# Substitutions in a minibinder against an Imm33 domain protein

The target is an immunity protein Imm33 domain-containing protein from unclassified Frondihabitans.

Target sequence, possibly one domain of the protein: MTTEFIRHAGDSLASTRILDGSSPLGWAFREAPVAPEDNGWRFLSQDDNETFINTPGNIRVADFNAVAEIEPAVIAIYGFPVGTDLTFVIEPSGARKFVDNTTREEVALPYLP

Starting minibinder: QTIAEEQIDKNEELRRKYRKKRKKRAALYELAKLQLQLEEAEEEEEENEDAKSRVARLQEEIDAATSLLEELNKEEQ

Here is the predicted structure of the unmutated complex.
């Protein structure tokens, strides 16, 4: 049973590398939803390049809570507005950080597991 | 240069290219959605002819969406 971190969180697009655990989250951004169930979030892995993203089958629809189960840090950004564009890194200490791609400033997160 | 700064710089071209291709982003979402619908239809597929017809139609739609994505990728020179 997938934990429901956020009720009615909706669906996102996610790299298969995140979903299968072969590469960690690297880029999280929110764009205008294209369907009622789409929450607009797009999650790409640190290793995804243009060729990978453009290859059919490598980007899948995933329940936001399923992505959150894999990388709980996304719970903290769920409410960020459309247009949000963030790089995600895990420091050598294990600290998880989002950095705004526009301002290049670290985003303060209220909770991390 | 920090790990975060290196990652931001590494992804800057990818973000710029991805943002330019609205039609490609829509095609990627549509393909992903059709694949999920196909998986659901295949799970519903019993000895029901209506379910078999739905699977066949979804496969045709997936083939069309794949072709569109391939066409959009060629236009990206």
């Amino acid at each position: 049973m997938t934990t429901e971190f956020i009720r009615h969180a909706g669906d996102s697009l996610a790299s298969t590398r995140i979903l299968d655990g072969s590469s960690p989250l690297g880029w999280a951004f929110r764009e205008a939803p294209v369907a009622p169930e789409d929450n607009g979030w797009r999650f790409l892995s640190q290793d995804d390049n243009e060729t990978f993203i453009n290859t059919p089958g490598n980007i899948r629809v995933a329940d936001f809570n399923a992505v959150a189960e894999i990388e709980p840090a996304v719970i903290a950004i769920y409410g960020f507005p459309v247009g949000t564009d963030l790089t995600f890194v895990i420091e050598p200490s294990g600290a998880r950080k989002f950095v705004d791609n526009t301002t290049r400033e670290e985003v303060a997160l209220p909770y991390l597991p | 240069q920090t790990i975060a700064e290196e990652q931001i710089d590494k992804n800057e071209e990818l973000r710029r290219k991805y943002r330019k291709k609205r039609k490609k982003r829509a095609a990627l979402y549509e393909l992903a959605k059709l694949q999920l619908q196909l998986e659901e239809a295949e799970e519903e597929e019993e000895e029901n002819e209506d379910a078999k017809s739905r699977v066949a139609r979804l496969q045709e739609e997936i083939d069309a969406a794949t072709s569109l994505l391939e066409e959009l990728n060629k236009e990206e020179q």

All structures and binding outcomes here are computed predictions, not measurements.

## 1. E12→N + L14→Y

In helix 1, binder E12 forms a salt bridge with target R104, while binder L14 rests against target W27, N49, E50 and I53. What does E12→N + L14→Y do?

Predicted binding is weaker, so the starting design remains the parent sequence, on which the next mutant is built. This mutant cannot be placed reliably on the target. The lost charge or the bulky tyrosine could be responsible, but the pair does not separate them.

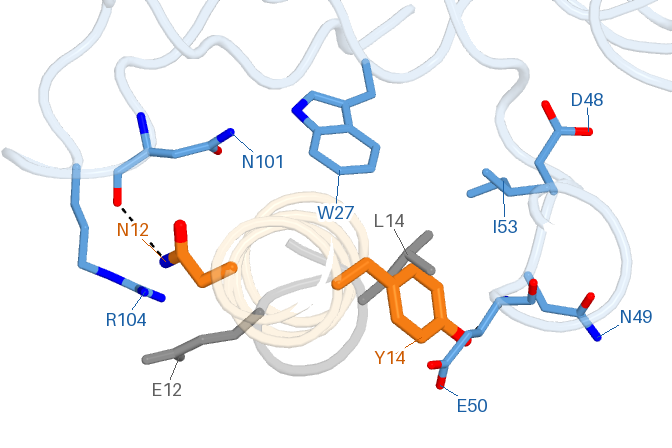
E12→N + L14→Y, with old side chains in gray, new ones in orange, and target residues, including W27, I53 and R104, in blue. The close-ups each come from a single predicted structure, whose polar contacts are dashed; a bond that most other predictions lack is treated as absent in the text.

## 2. L14→V

What if L14→V alone shortens the helix 1 side chain that meets target W27, N49, E50 and I53?

Predicted binding is essentially unchanged, and the parent sequence stays. Valine only grazes target N49, E50 and I53, and binder N73 loses contact with target N54. Leucine's fuller packing here appears to be dispensable.

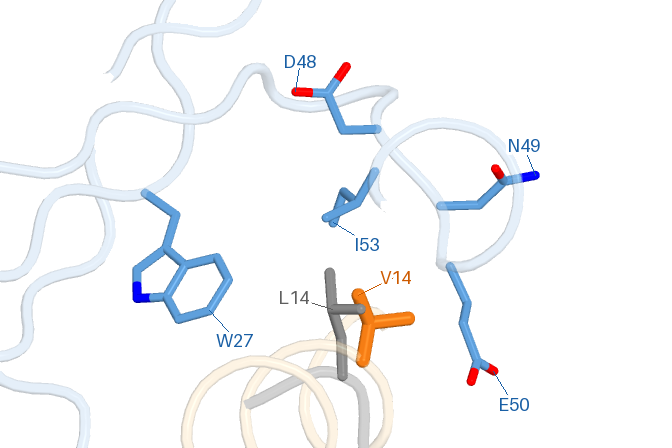
L14→V beside target W27, N49, E50 and I53.

## 3. R19→L

Binder R19, in helix 1, makes a salt bridge with target D85. How does the uncharged replacement R19→L fare?

It comes out ahead in the prediction and joins the parent sequence. Leucine lies against target W27 and F29, while binder L14 gives up its own contact with W27. Covering these aromatic rings with a nonpolar side chain is probably worth more than an ion pair that must compete with water.

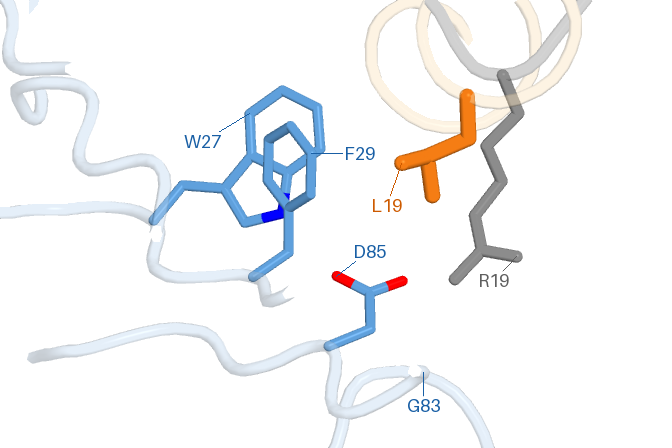
R19→L with target W27, F29 and D85.

## 4. I8→W

Binder I8, in helix 1, sits against target T87, V99 and R104. What follows when I8→W enlarges it?

The mutant underperforms in silico and is dropped. Tryptophan contacts target N101 and R104 and hydrogen-bonds to the N101 backbone. Binder Q7, K10 and N11 gain contacts too, but binder D9 and E12 lose their salt bridges to target R104, and binder A4 leaves target V99. The large ring seems to displace interactions more useful than those it adds.

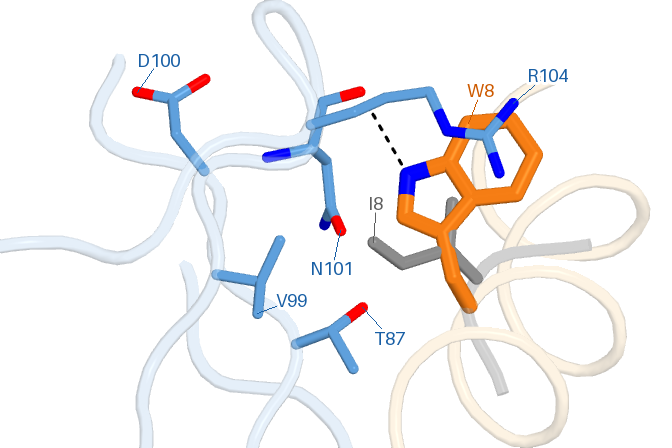
I8→W among target T87, V99, N101 and R104.

## 5. L19→F

Binder L19 now touches target W27 and F29 from helix 1. How does L19→F, which sets a ring beside these rings, compare?

It is computed to be unfavorable, and leucine stays. Phenylalanine keeps both partners and also reaches target L44 and I53. Near the start of the helix, however, binder I3 loses target V89 and P92, and binder A4 loses target V99. Fitting the ring may shift the helix at the expense of its other end.

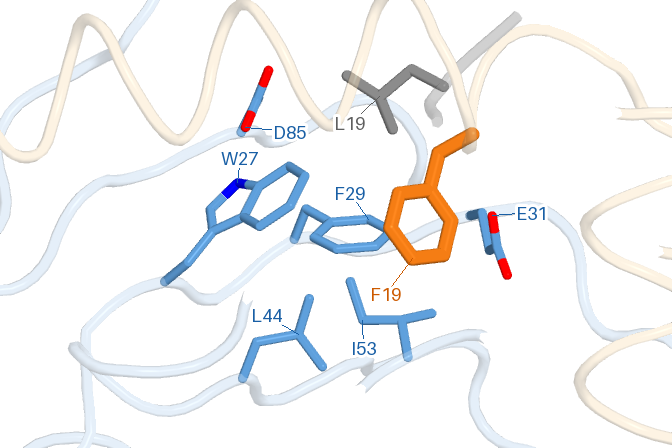
L19→F with target W27, F29, L44 and I53.

## 6. R25→W

In helix 2, binder R25 lies along target F29 and E31 and forms a salt bridge with the latter. What is the effect of R25→W?

Predicted binding is much weaker, and the substitution is discarded. No dependable bound arrangement emerges. Arginine probably suits this spot because it offers both a flexible stem for packing and a positive tip for the target's acid, a combination that rigid, neutral tryptophan lacks.

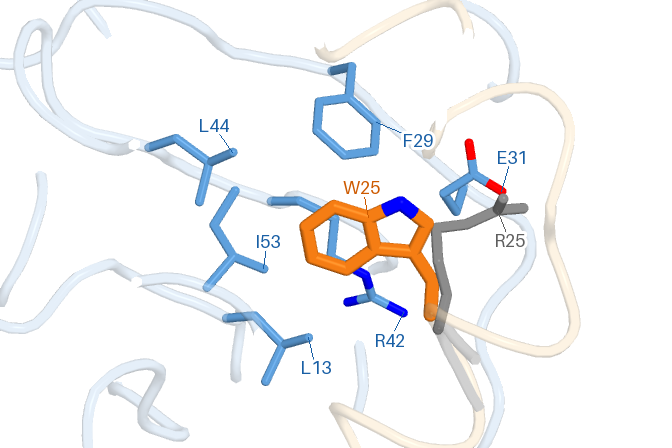
R25→W near target F29, E31 and R42.

## 7. K10→I

Binder K10, in helix 1, only brushes target Q46. Does K10→I make a difference?

The mutant comes out behind in the prediction, so lysine is retained. Isoleucine finds no consistent partner on the target. With so little contact before or after, the interface does not explain the result.

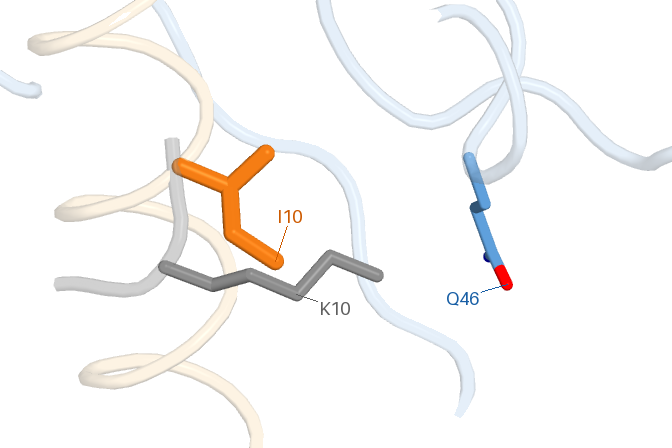
K10→I beside target Q46.

## 8. A4→T

Binder A4, early in helix 1, nestles against target V89 and V99. What happens with A4→T?

This substitution is computed to be unfavorable and is not kept. The mutant's position on the target is uncertain, so its contacts cannot be read. A branched side chain bearing a hydroxyl may fit less well against the two valines than alanine's methyl group does.

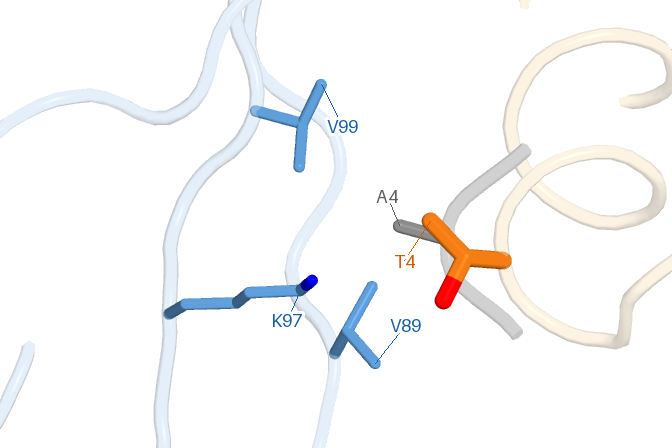
A4→T with target V89, K97 and V99.

## 9. Y18→R

The ring of binder Y18, in helix 1, meets target W27, F29 and I53. How does Y18→R perform?

It underperforms by a wide margin in silico, and tyrosine stays. The prediction yields no trustworthy complex. A likely reason is that the substitution removes a broad packing surface and puts a charge into a nonpolar patch.

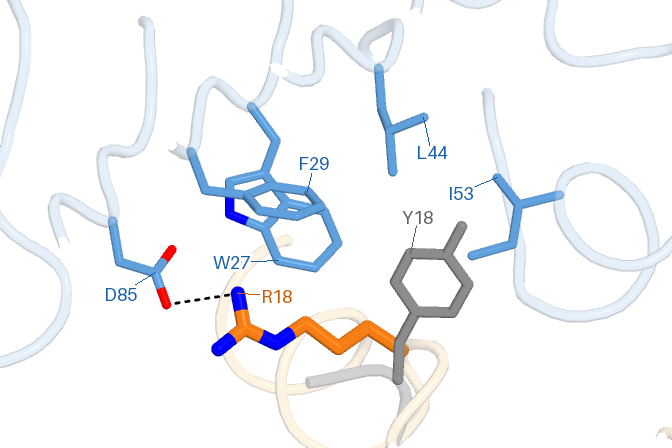
Y18→R facing target W27, F29 and I53.

## 10. I3→L + Q35→M

Binder I3, in helix 1, contacts target V89 and P92, while binder Q35, in helix 2, just reaches target G57 and R60. What comes of I3→L + Q35→M?

Predicted binding is stronger, and both substitutions enter the parent sequence. Leucine touches only target P92, methionine settles against target G57 and R60, and binder Q7 gains a hydrogen bond to the backbone of target Q46. Closer packing by the flexible, nonpolar methionine is a plausible contributor, though neither substitution is tested alone.

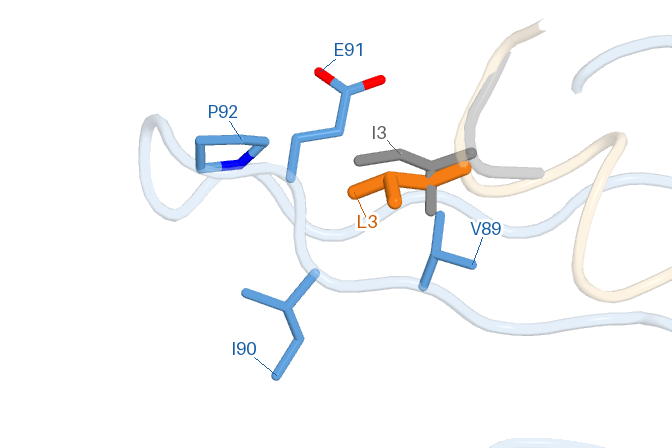
I3→L near target V89 and P92.

## 11. E12→Q

Binder E12, in helix 1, pairs with the positive charge of target R104. What if E12→Q keeps the shape but removes the charge?

The mutant falls far behind in the prediction and is set aside. Glutamine hydrogen-bonds to target R104 and to the backbone of target N101, which it also rests against. Binder L3, A4 and Q7 lose contacts, while binder K10 and N11 gain hydrogen bonds to the target backbone. Neutral hydrogen bonds apparently cannot replace the salt bridge, which may help position the helix.

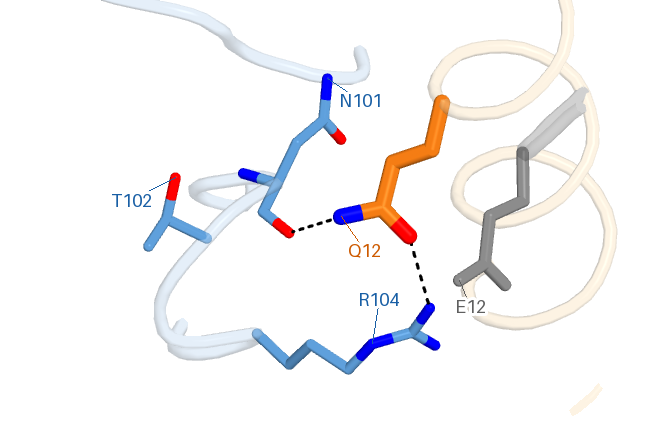
E12→Q with target N101, T102 and R104.

## 12. R15→Q + L69→A

Binder R15, in helix 1, lies against target W27 and N101, and binder L69, in helix 3, against target P56. Where does R15→Q + L69→A lead?

The pair is computed to be highly unfavorable, leaving the parent sequence as it is. No convincing placement on the target is found. Both substitutions shorten side chains and may remove useful packing, but their shares of the loss are unknown.

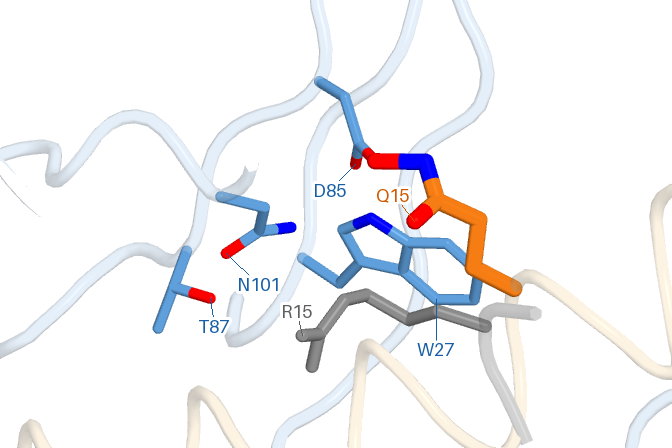
R15→Q near target W27, D85 and N101.

## 13. N73→V

Binder N73, in helix 3, rests against target N54. What does the nonpolar N73→V bring?

This mutant outperforms the parent sequence in silico and replaces it. Valine keeps the contact with target N54. Farther away, binder L3 moves from target P92 to V89, and binder Q7 loses its hydrogen bond to target Q46. The contacts offer no clear explanation, although valine may be less costly than asparagine to shield from water.

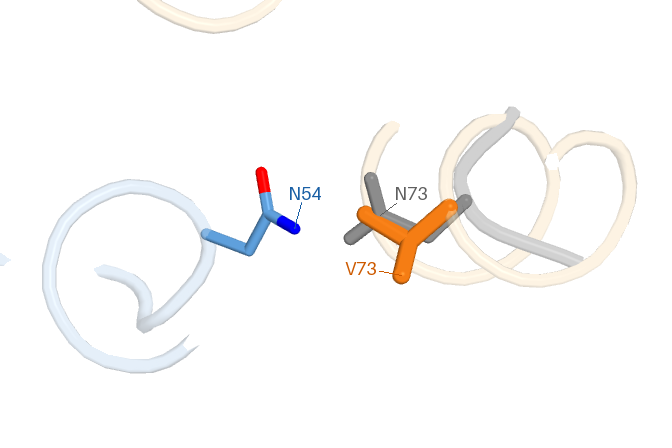
N73→V beside target N54.

## 14. I8→R + N11→Q

In helix 1, binder I8 touches target T87, V99 and R104, whereas binder N11 has no regular partner. How does I8→R + N11→Q turn out?

Predicted binding is far weaker, and neither substitution is kept. The new arginine contacts target N101 and sits near the positive charge of target R104, while glutamine skims target G26, W27, S45 and Q46. Binder D9 and E12 lose their salt bridges to R104. Charge repulsion is a likely cause, though the glutamine may contribute.

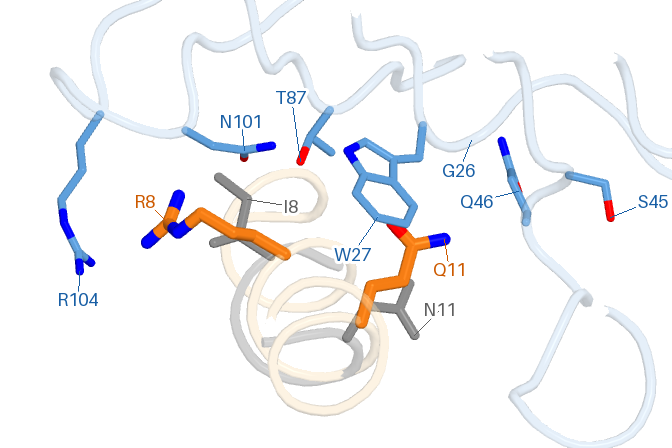
I8→R + N11→Q with target W27, Q46, N101 and R104.

## 15. I8→R + L36→H

Binder L36, in helix 2, touches target V61, and binder I8 covers target T87, V99 and R104. What is the result of I8→R + L36→H?

The combination underperforms in silico and is not adopted. Histidine still contacts target V61. Arginine lies against target T87 and R104, bringing like charges together, and the salt bridges from binder D9 and E12 disappear again. That repetition points toward position 8, although the histidine's own effect is unknown.

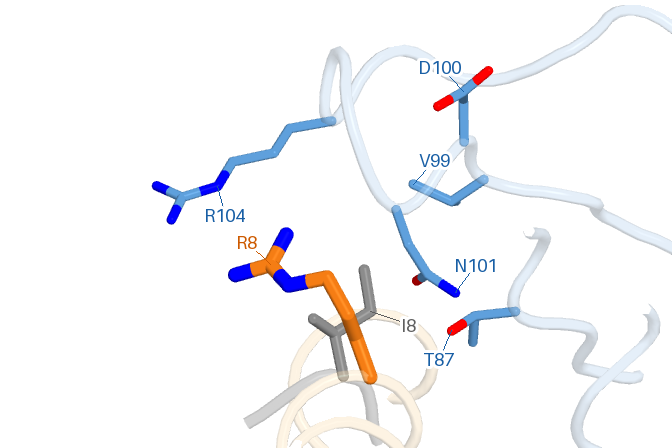
I8→R among target T87, V99 and R104.

## 16. L19→F

The parent sequence has acquired L3, M35 and V73 since mutant 5, and its L19 still meets target W27 and F29. How does L19→F fare in this setting?

It comes out far behind in the prediction, so leucine remains. This time phenylalanine touches only target F29. Binder K10 and N11 gain contacts, but binder L3 loses target V89 and binder A4 loses target V99. As before, the ring seems to unseat the start of helix 1.

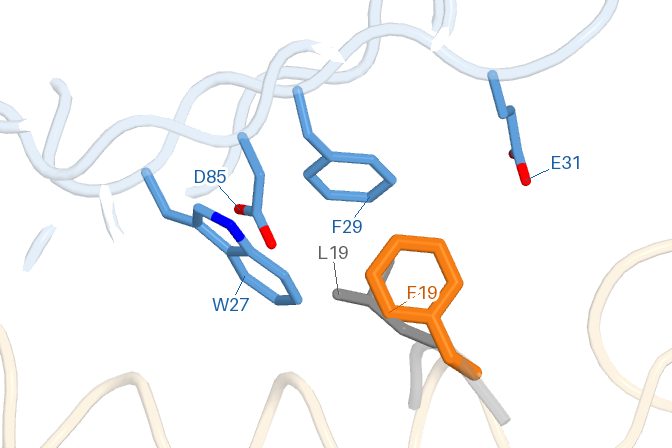
L19→F beside target W27 and F29.

## 17. I8→R + K17→R

In helix 1, binder K17 forms a salt bridge with target E50, and binder I8 adjoins target T87, V99 and R104. What does I8→R + K17→R yield?

Predicted binding is weaker, and the parent sequence is unchanged. Binder R17 preserves the bridge to target E50. Binder R8 contacts target T87, N101 and R104, and binder D9 and E12 again lose their bridges. The same disruption with three different companions suggests that a positive charge at position 8 suits target R104 poorly.

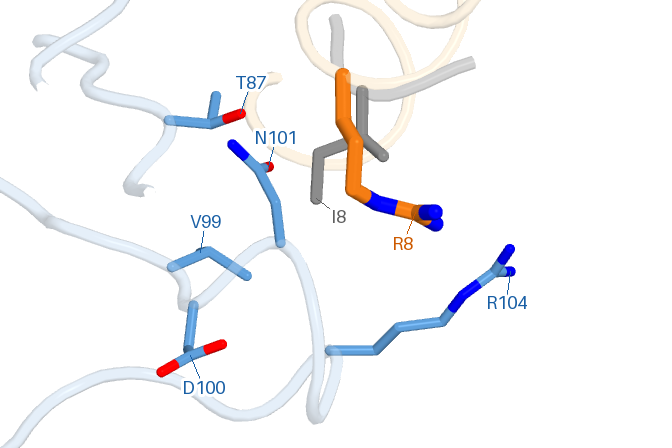
I8→R with target T87, N101 and R104.

## 18. A4→V + L14→V

Along helix 1, binder A4 meets target V89 and V99, and binder L14 meets target N49, E50 and I53. How does A4→V + L14→V compare?

The pair is computed to be unfavorable and is dropped. Binder V4 retains both partners, while binder V14 makes only glancing contact with target D48, E50 and I53. Because L14→V alone changes little in an earlier parent sequence, suspicion falls on position 4. Threonine's result there also fits a preference for a small, unbranched residue.

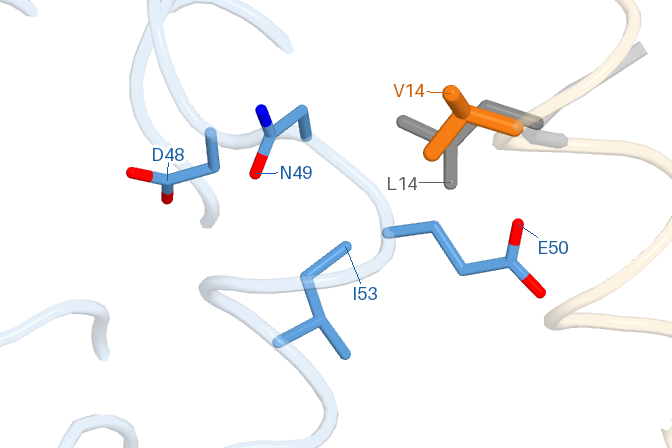
L14→V near target D48, N49, E50 and I53.

## What the target wants from a binder

The best design is mutant 13, which carries I3→L + R19→L + Q35→M + N73→V. Its predicted binding is much stronger than the starting design's, and its interface is modelled with confidence.

Final sequence: QTLAEEQIDKNEELRRKYLKKRKKRAALYELAKLMLQLEEAEEEEEENEDAKSRVARLQEEIDAATSLLEELVKEEQ

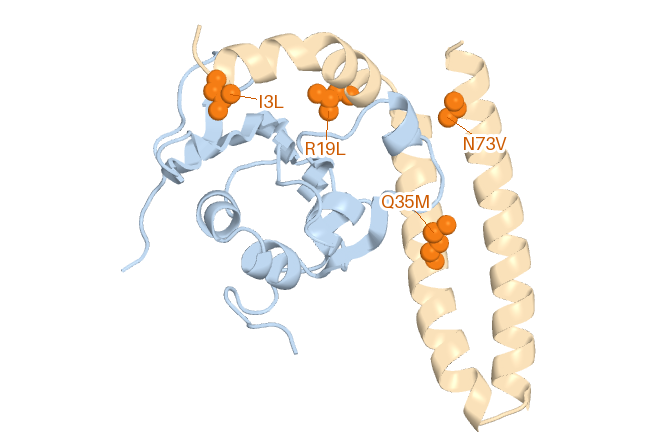
The final complex, with the target in pale blue, the binder in pale orange, and side chains that differ from the start as orange spheres.

The predictions favor covering target W27, F29 and I53 with the binder's aromatic Y18, helped at the two rings by a medium-sized aliphatic residue at 19, where leucine does better than arginine or phenylalanine. Earlier in helix 1, they favor small A4 against target V89 and V99, aliphatic I8, and a negative charge at 12 to pair with target R104 alongside binder D9. Lysine is preferred to isoleucine at 10 for unclear reasons, while position 14 tolerates valine as a lone change.

In helix 2, the predictions favor binder R25 beside target F29 and E31. The best design also sets M35 against target G57 and R60, and V73 against target N54. Binder L3 and M35 are supported only as a pair, as are R15 and L69. Binder Y29, K33 and E39 extend the modelled interface but are untested.

The changes to avoid, according to the predictions, are branching at binder position 4, a large ring or positive charge at 8, loss of the acid at 12, arginine at 18, and bulky aromatics at 19 or 25. Extra local contacts are a poor guide when they cost the salt bridges to target R104 or the packing against target V99.